# Fitting a nanobody to a helical surface of mixed chemistry

The helical site on this target, a secreted protein or possibly one domain of it, posed a problem of mixed chemistry. Leucines, alanines and aromatic rings lay among amides and charged groups. A binder had to cover the nonpolar patches without burying polar atoms and leaving them short of hydrogen-bond partners.

The target sequence: MRIITWAKEQCAVFLLLRALRLQKRANDWHWAANSHAHRVGLLGNEISAHRYHLTRQCAKSRRRAYALGAEATATETKAHNFISKHKLKGFN

The starting binder, a nanobody (VHH) of 125 residues: EVQLLESGGGLVQPGGSLRLSCAASGRTLLINGMGWFRQAPGKGREFVATINLGDGSTYYGDSVKGRFTISRDNSKNTAYLQMNSLRAEDTAVYYCAAIKFYYGGPLYESDVDYWGQGTQVTVSS

In silico complex, binder last:
Amino acid sequence: MRIITWAKEQCAVFLLLRALRLQKRANDWHWAANSHAHRVGLLGNEISAHRYHLTRQCAKSRRRAYALGAEATATETKAHNFISKHKLKGFN
Amino acid sequence: EVQLLESGGGLVQPGGSLRLSCAASGRTLLINGMGWFRQAPGKGREFVATINLGDGSTYYGDSVKGRFTISRDNSKNTAYLQMNSLRAEDTAVYYCAAIKFYYGGPLYESDVDYWGQGTQVTVSS
């Protein structure tokens, strides 16, 4: 294997692993958002400062989750474009 | 660019069993949840089961709990639905679903990133 091809393969691996780490972080924030949403459900329909605070925390967590998810998807796309451009083999 | 290929549907007698398969191909790196929905004639899609591809945890709809078992083979990017003790009301088109941001619990149609084309299951009474 030529040193240049090996280096390109390591770059592709790095990008795929980064996409997976971003996905895990996104899912952690989704879990946090759902925990806040569950607590809101336990408070019923009454308006309160506590319920409002939890609703805001849920929205913040969900926005973070979506941002990380978009970055994970973009990183996966970047990896596949790099693999295709350099005709790297062994990546599915 | 993710394709879901379903198989295993067919006709079966009440009390019988079927095993559905759903193979994912293409850009599957970020697929971390797979599951099944079903649609009986004249009804909307109903959640059946889901599996977390990362930790193997499962979640079932109330109407199938105890009778259906979802499993996975990550080396084949495939999820399986073992359907036992089949009843006439299980007759439906079964759709494989895949999602990128599954964290547990039931799936809703809006959570699903990729759908299969469906496979018919008919339980003849």
């Amino acid at each position: 294997m030529r040193i240049i091809t090996w280096a390109k393969e390591q770059c592709a691996v790095f990008l795929l692993l980064r996409a997976l780490r971003l996905q895990k972080r996104a899912n952690d924030w989704h879990w946090a958002a759902n925990s806040h949403a569950h607590r809101v459900g336990l408070l019923g329909n009454e308006i309160s400062a506590h319920r409002y605070h939890l609703t805001r925390q849920c929205a913040k967590s969900r926005r973070r989750a979506y941002a990380l998810g978009a970055e994970a998807t973009a990183t996966e796309t970047k990896a596949h474009n790099f693999i295709s451009k350099h005709k790297l083999k062994g990546f599915n | 660019e993710v394709q879901l290929l379903e198989s295993g549907g067919g006709l079966v007698q009440p009390g019988g069993s079927l095993r559905l398969s759903c193979a994912a191909s293409g850009r599957t790196l970020l697929i971390n949840g797979m599951g099944w929905f079903r649609q009986a004639p004249g009804k909307g899609r109903e959640f059946v089961a889901t599996i977390n591809l990362g930790d193997g945890s499962t979640y079932y709809g109330d109407s199938v709990k105890g009778r259906f078992t979802i499993s996975r083979d990550n080396s084949k990017n495939t999820a399986y639905l073992q359907m036992n003790s089949l009843r006439a009301e299980d007759t439906a088109v079964y759709y494989c679903a895949a999602i990128k941001f599954y964290y547990g619990g039931p799936l809703y149609e809006s959570d699903v990133d990729y759908w299969g084309q469906g496979t018919q299951v008919t339980v003849s009474s």

All structures and binding effects described here were computed, and none was measured experimentally. Numbering runs sequentially along each chain and follows no antibody scheme.

At the start, the binder used its CDR1 and CDR3 loops. In CDR1, Arg27 lay against target His80, while Leu29 and Leu30 covered a patch around target Leu20 and Glu76. In CDR3, Lys100, Phe101 and Tyr103 reached a stretch including target Gln23, Thr73 and Asn34. Each variant was made from, and compared with, the best design so far, called the baseline.

## 1. Glycine 33 to alanine and aspartate 55 to glycine

Neither binder residue, Gly33 in CDR1 or Asp55 in CDR2, touched the target steadily. The variant was predicted to bind more weakly and was set aside. It had no reliable pose. Adding or removing glycine alters backbone flexibility, which may have disturbed the loops, but contacts offered no explanation.

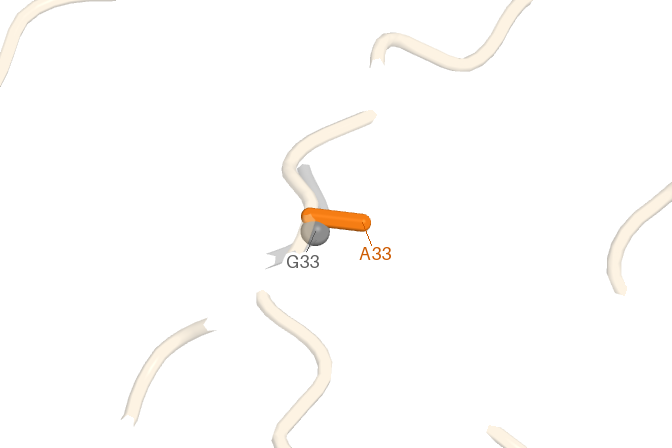
Glycine 33 to alanine, with no target residue near enough to draw; close-ups show old side chains in gray, new ones in orange and target residues in blue. In every panel, a dashed line is a polar contact in that particular model; the text counts only contacts that most of the models share.

## 2. Threonine 28 to tryptophan

Binder Thr28, in CDR1, only grazed target Glu76. With tryptophan there, predicted binding was much weaker, and the baseline stood. No dependable placement emerged. The large indole may have crowded the loop beside the contacting leucines.

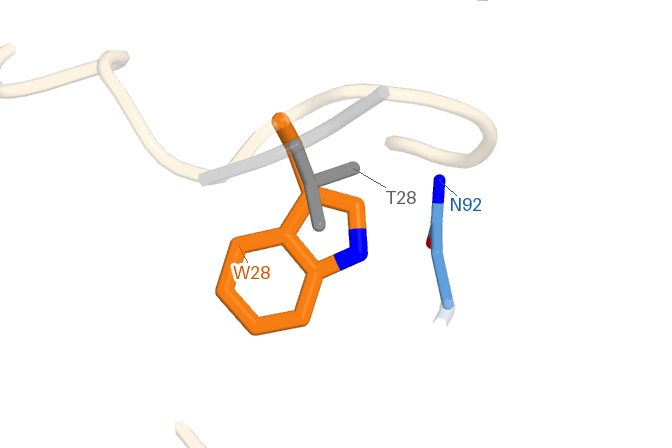
Threonine 28 to tryptophan, with target Asn92.

## 3. Phenylalanine 101 to leucine and tyrosine 103 to phenylalanine

In CDR3, binder Phe101 rested on target Gln23, Ala26 and Gly69, and binder Tyr103 on target His30 and Asn34. This pair was predicted to bind more weakly and was dropped. Its pose was uncertain, and the loss of a ring at 101 could not be separated from the loss of a hydroxyl at 103.

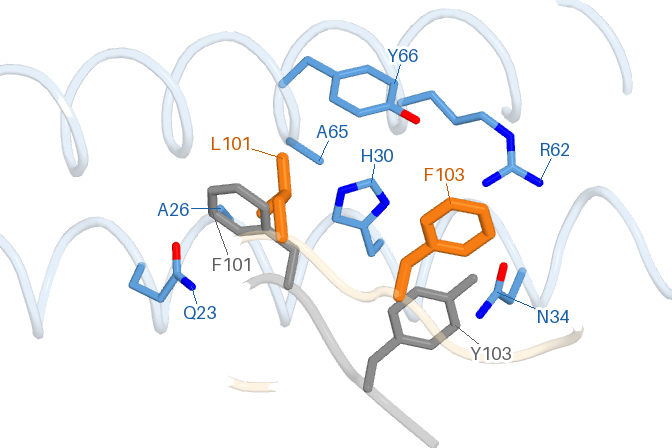
Phenylalanine 101 to leucine and tyrosine 103 to phenylalanine, near target Gln23, Ala26, His30 and Asn34.

## 4. Leucine 30 to tyrosine

Binder Leu30 nestled among target Ala19, Leu20, Gln23, Ala72 and Glu76, with a backbone hydrogen bond to Gln23. The tyrosine variant was predicted to bind far more weakly and was not kept. It could not be placed with confidence. A long, rigid phenol probably fitted poorly where leucine had sat.

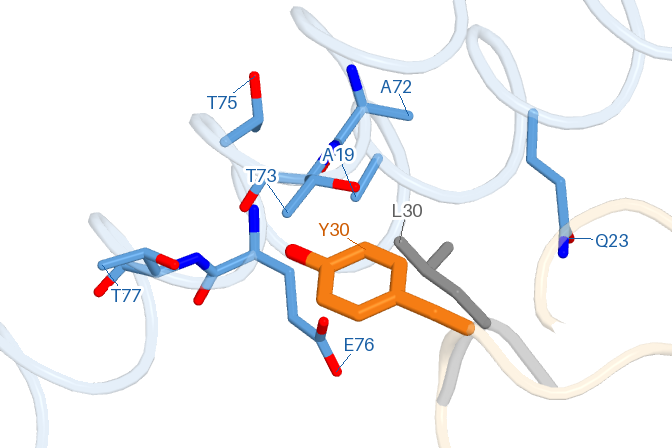
Leucine 30 to tyrosine, overlaid on the baseline pose, with target Ala19, Gln23, Ala72 and Glu76.

## 5. Asparagine 32 to phenylalanine

Binder Asn32, in CDR1, merely brushed target Gln23 and Asn27. The variant was predicted to bind more tightly and became the baseline.

The new ring lay against target Leu20 and Gln23, probably covering nonpolar surface that asparagine had left unused. Binder Lys100 gained a backbone hydrogen bond to target Asn27, and binder Phe101 exchanged target Gln23 for His30 and Tyr66. Binder Leu30 lost its backbone bond to target Gln23. One replacement had thus adjusted contacts in both loops.

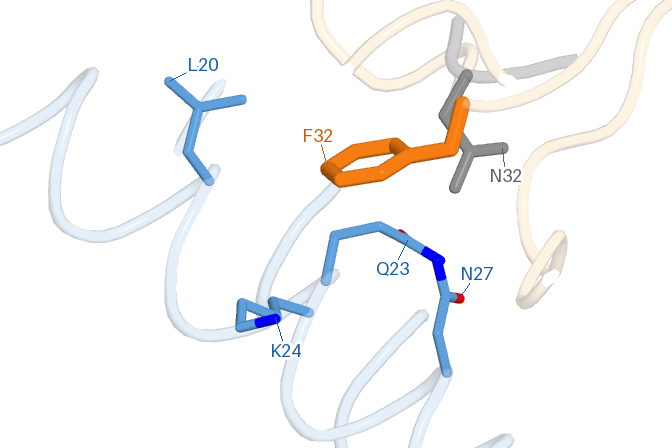
Asparagine 32 to phenylalanine, with target Leu20, Gln23, Lys24 and Asn27.

## 6. Phenylalanine 32 to asparagine and proline 106 to glutamate

Binder Phe32 covered target Leu20 and Gln23, whereas Pro106 in CDR3 had no lasting contact. The variant was predicted to bind more weakly, so Phe32 and Pro106 stayed. Glu106 found no steady partner, and the restored Asn32 brought back the earlier contacts. That pointed to the missing ring, although removing proline could also have contributed.

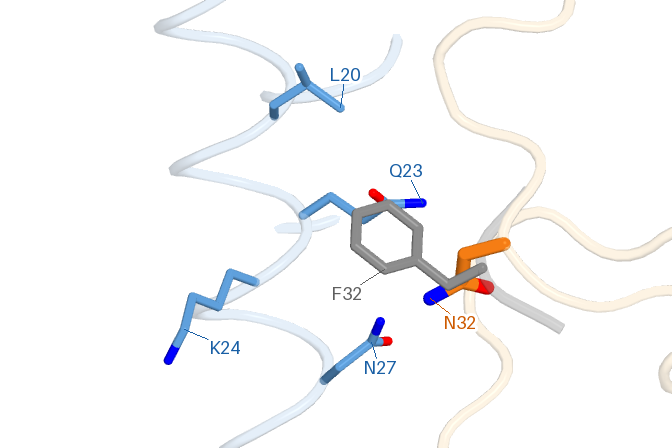
Phenylalanine 32 to asparagine, with target Leu20, Gln23, Lys24 and Asn27.

## 7. Isoleucine 99 to alanine and tyrosine 103 to histidine

Binder Ile99, in CDR3, made no steady contact. Binder Tyr103 now lay against target His30, Trp31 and Asn34, hydrogen-bonding to Asn34. Together the replacements were predicted to bind much more tightly, and both entered the baseline.

Binder His103 packed against target Asp28 and Trp31 and hydrogen-bonded to Asp28, while binder Asp111 gained a hydrogen bond to target His30. A compact imidazole plausibly suited a carboxylate beside an aromatic ring. Ala99 remained out of contact but might have reshaped the loop, so neither replacement could take sole credit.

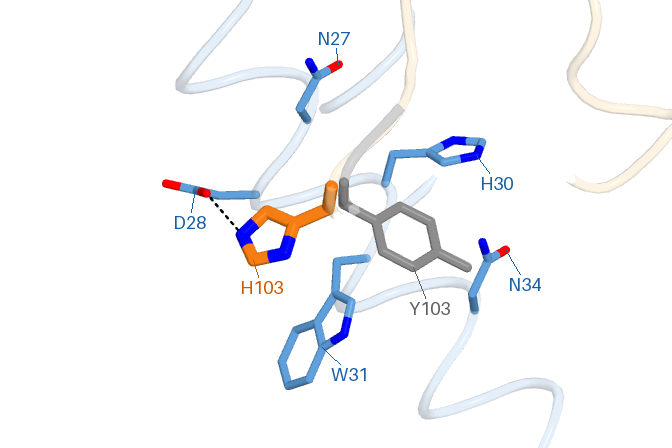
Tyrosine 103 to histidine, with target Asp28, His30, Trp31 and Asn34.

## 8. Phenylalanine 32 to tyrosine

In the new baseline, binder Phe32 touched target Leu20, Gln23 and Lys24. Adding a hydroxyl gave far weaker predicted binding, and phenylalanine was retained. Tyr32 kept only the contact with target Gln23. Burying a hydroxyl without a partner is costly, which may have displaced the ring from the leucine and lysine.

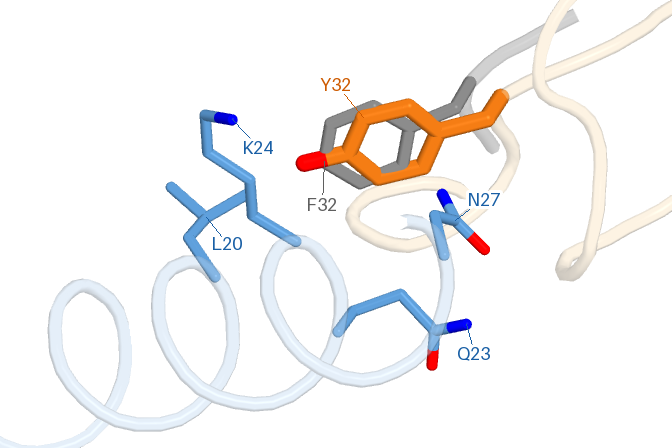
Phenylalanine 32 to tyrosine, with target Leu20, Gln23 and Lys24.

## 9. Leucine 30 to phenylalanine

Binder Leu30 now sat against target Ala19, Gln23, Ala72 and Glu76. The variant, predicted to bind much more weakly, was discarded.

Phe30 touched the same residues, but binder Arg27 lost a hydrogen bond to target Thr77, and binder His103 stopped packing on target Asp28. Binder Asp111 gained packing on target His30. The bulkier ring may have shifted the whole binder, with costs away from the replacement.

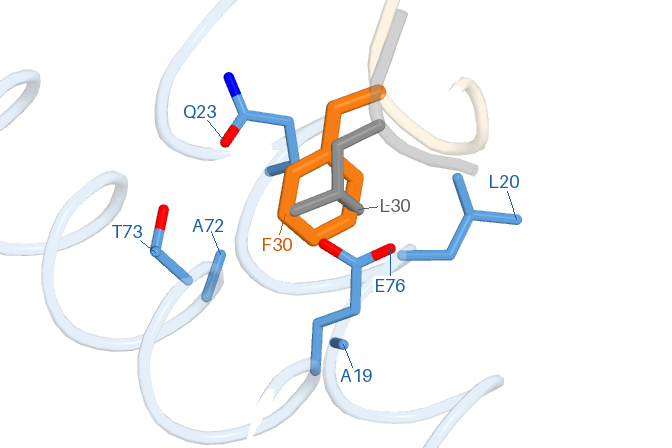
Leucine 30 to phenylalanine, with target Ala19, Gln23, Ala72 and Glu76.

## 10. Phenylalanine 101 to methionine

Binder Phe101 lay across target Ala26, His30, Ala65, Tyr66 and Gly69. Methionine was predicted to bind about equally well, which left the baseline unchanged. Met101 kept those contacts apart from Gly69. A long, flexible, nonpolar chain could apparently stand in for the ring.

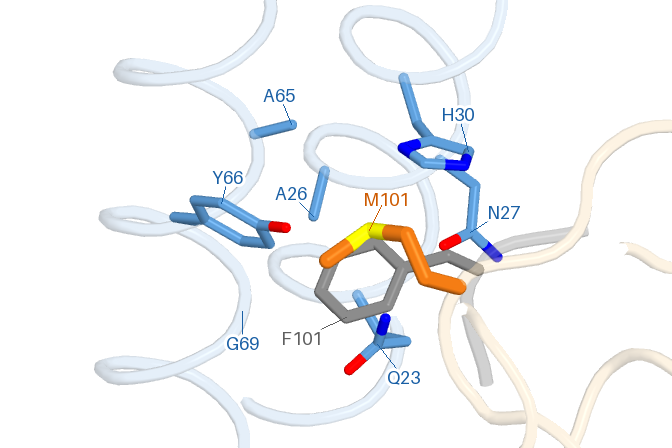
Phenylalanine 101 to methionine, with target Ala26, His30, Ala65, Tyr66 and Gly69.

## 11. Lysine 100 to tyrosine

Binder Lys100 hydrogen-bonded to target Thr73 and made a backbone bond to target Asn27. Predicted binding became much weaker with tyrosine, so lysine stayed. No trustworthy pose was found. A stiff ring presumably could not reproduce the reach of lysine's flexible chain and terminal amine.

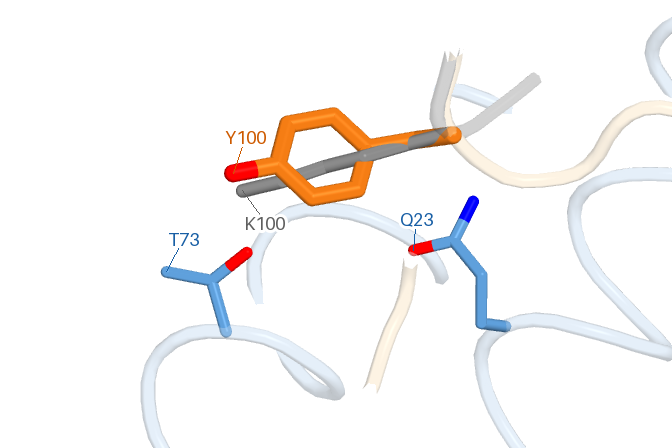
Lysine 100 to tyrosine, overlaid on the baseline pose, with target Gln23 and Thr73.

## 12. Leucine 29 to valine

Binder Leu29 leaned on target Leu16. The valine variant was predicted to bind more weakly and was passed over. Val29 touched target Glu76 instead, binder Leu30 lost target Gln23, and binder Lys100 lost its bond to target Thr73. Valine was probably too short to maintain the leucine-to-leucine contact.

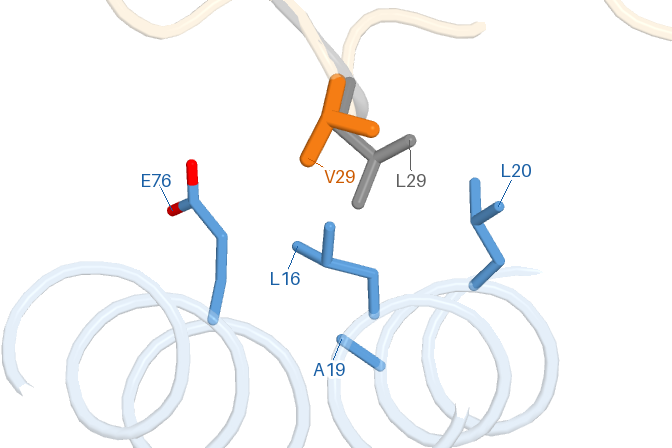
Leucine 29 to valine, with target Leu16, Leu20 and Glu76.

## 13. Arginine 27 to lysine and lysine 100 to glutamate

Binder Arg27 rested on target Glu76 and His80 and hydrogen-bonded to Thr77, while binder Lys100 bonded to target Asn27 and Thr73. The combination was predicted to bind far more weakly and went no further. Its placement was unreliable. Losing the guanidinium, reversing the charge at 100, or both could have been responsible.

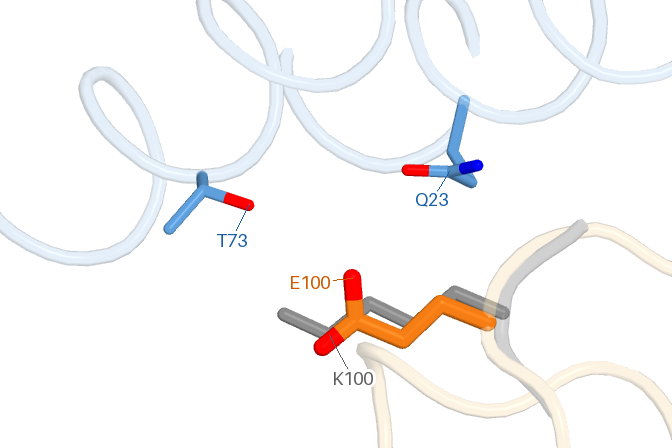
Lysine 100 to glutamate, overlaid on the baseline pose, with target Gln23 and Thr73.

## 14. Leucine 29 to tyrosine and phenylalanine 101 to tyrosine

Binder Leu29 met target Leu16, and binder Phe101 covered the patch around target Ala26 and Ala65. Much weaker binding was predicted for the double tyrosine, and neither replacement was kept. The pose was left unresolved. Each brought a hydroxyl to a largely nonpolar contact, but their separate effects were unknown.

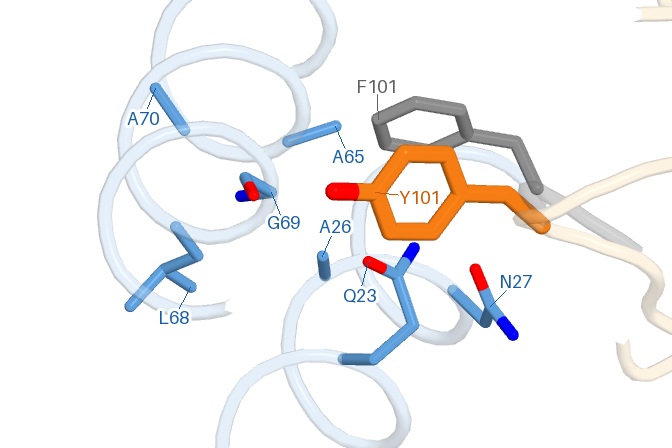
Phenylalanine 101 to tyrosine, overlaid on the baseline pose, with target Ala26, Ala65, Leu68 and Gly69.

## 15. Leucine 30 to valine

Binder Leu30 spanned target Ala19 and Gln23 on one side and Ala72 and Glu76 on the other. With valine, the binder was predicted to bind far more weakly, and leucine remained.

Val30 reached only target Ala19 and Gln23. New contacts elsewhere included a backbone bond from binder Leu29 to target Glu76, but binder Lys100 lost its bond to target Asn27, and binder His103 its packing on target Asp28. Since larger rings had also fared badly, this position seemed to need leucine's size and shape.

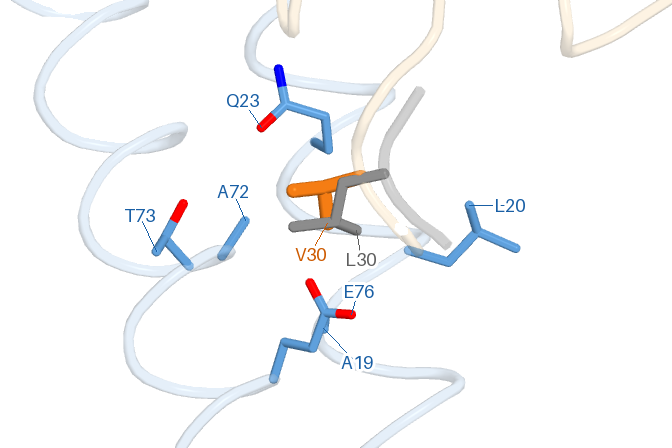
Leucine 30 to valine, with target Ala19, Gln23, Ala72 and Glu76.

## 16. Phenylalanine 101 to valine

Binder Phe101 stretched from target Ala26 and His30 to Ala65, Tyr66 and Gly69. This variant was predicted to bind much more weakly and was left behind. Val101 touched only target His30. Hydrogen bonds from binder Arg27 to target Thr77 and from binder Asp111 to target His30 disappeared. Set beside methionine, valine suggested that nonpolar character needed length too.

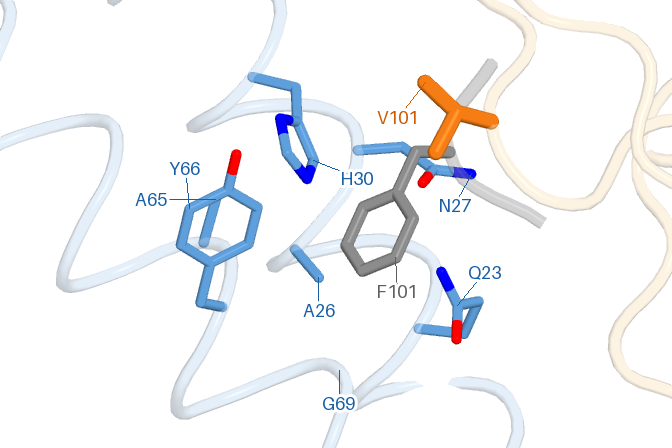
Phenylalanine 101 to valine, with target Ala26, His30, Ala65, Tyr66 and Gly69.

## 17. Leucine 29 to methionine and aspartate 111 to lysine

Binder Leu29 contacted target Leu16, and Asp111 in CDR3 hydrogen-bonded to target His30. The prediction was for far weaker binding, so the baseline held. No convincing pose resulted. Reversing the charge beside the histidine was a plausible cause, although methionine's share could not be isolated.

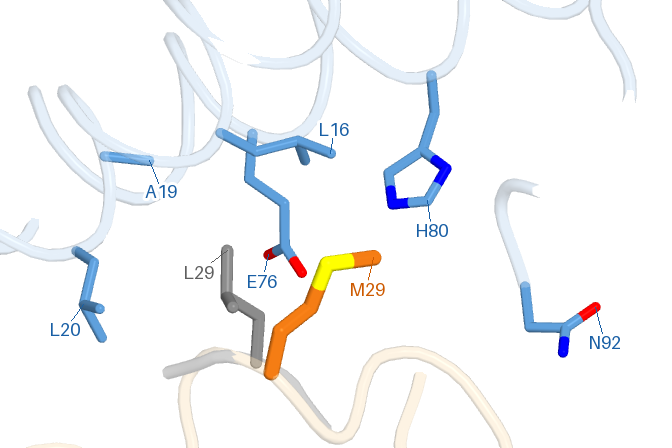
Leucine 29 to methionine, overlaid on the baseline pose, with target Leu16, Leu20 and Glu76.

## 18. Phenylalanine 101 to glutamate

Binder Phe101 covered target Ala26, Ala65 and Gly69, alongside His30 and Tyr66. The glutamate variant was predicted to bind far more weakly and was not carried forward. Its position on the target was uncertain. Glutamate approaches methionine in length, so the likely cost was stripping water from a carboxylate against mostly nonpolar surface.

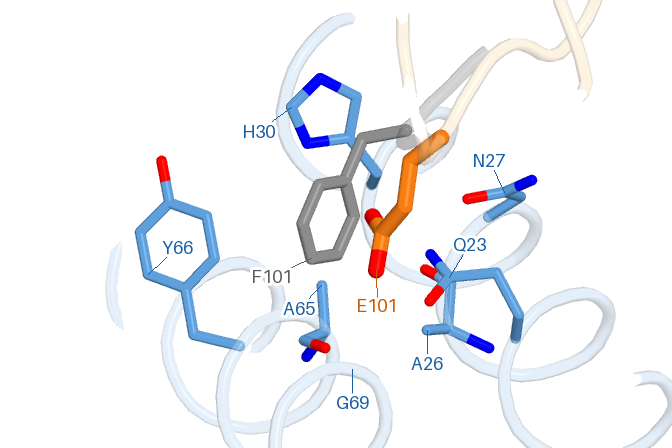
Phenylalanine 101 to glutamate, with target Ala26, His30, Ala65, Tyr66 and Gly69.

## 19. Tyrosine 102 to aspartate and tyrosine 108 to valine

In CDR3, binder Tyr102 made a backbone hydrogen bond to target Asn27, and binder Tyr108 skimmed target Asn34. The pair was predicted to bind much more weakly, and both tyrosines stayed.

Asp102 kept the backbone bond and packed against target Asn27, while Val108 had no steady contact. Binder His103 gained a backbone bond to target Asn34, but binder Arg27 lost target Glu76 and Thr77, and binder Lys100 lost target Asn27. Either tyrosine may have helped shape the loop.

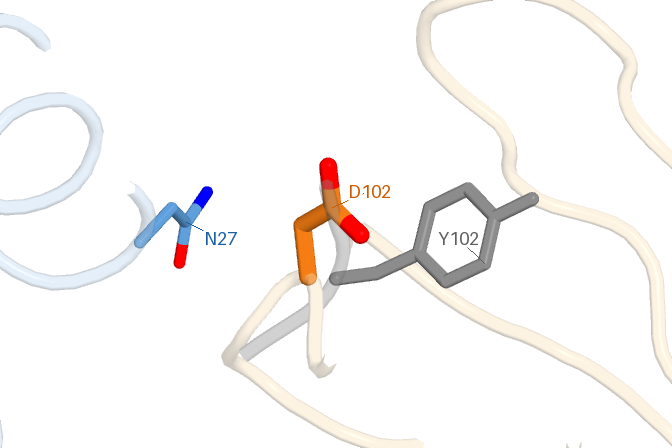
Tyrosine 102 to aspartate, with target Asn27.

## What the target wanted from a binder

The best design was variant 7, carrying asparagine 32 to phenylalanine, isoleucine 99 to alanine and tyrosine 103 to histidine. It was predicted to bind much more tightly than the starting nanobody, with moderate confidence in the modelled interface.

Its sequence: EVQLLESGGGLVQPGGSLRLSCAASGRTLLIFGMGWFRQAPGKGREFVATINLGDGSTYYGDSVKGRFTISRDNSKNTAYLQMNSLRAEDTAVYYCAAAKFYHGGPLYESDVDYWGQGTQVTVSS

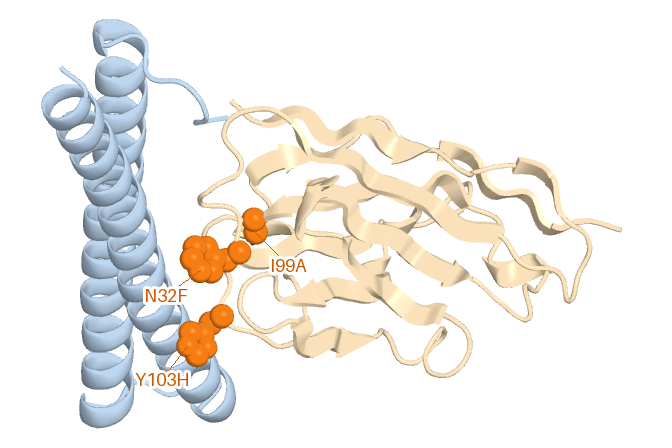
The final complex, with the target in pale blue, the binder in pale orange and side chains that differ from the start as orange spheres.

In CDR1, the predictions favored closely fitted nonpolar side chains: Leu29 against target Leu16, Leu30 between target Ala19 and Ala72, and Phe32 over target Leu20, Gln23 and Lys24. In CDR3, they favored a long nonpolar residue at 101, phenylalanine or methionine, on the patch around target Ala26 and Tyr66.

Polar contacts completed the favored interface. Binder Lys100 bonded to target Thr73, and backbone bonds joined binder positions 100 and 102 to target Asn27. Binder Arg27 paired with target Thr77, His103 with target Asp28, and Asp111 with target His30. These last residues were changed only in combinations, and His103 was best kept together with Ala99.

The predictions argued against tryptophan at binder position 28, valine at 29, 30 or 101, aromatic rings at 30, tyrosine at 32 or 100, and glutamate at 101. Less certainly, they also disfavored charge reversals at 100 and 111.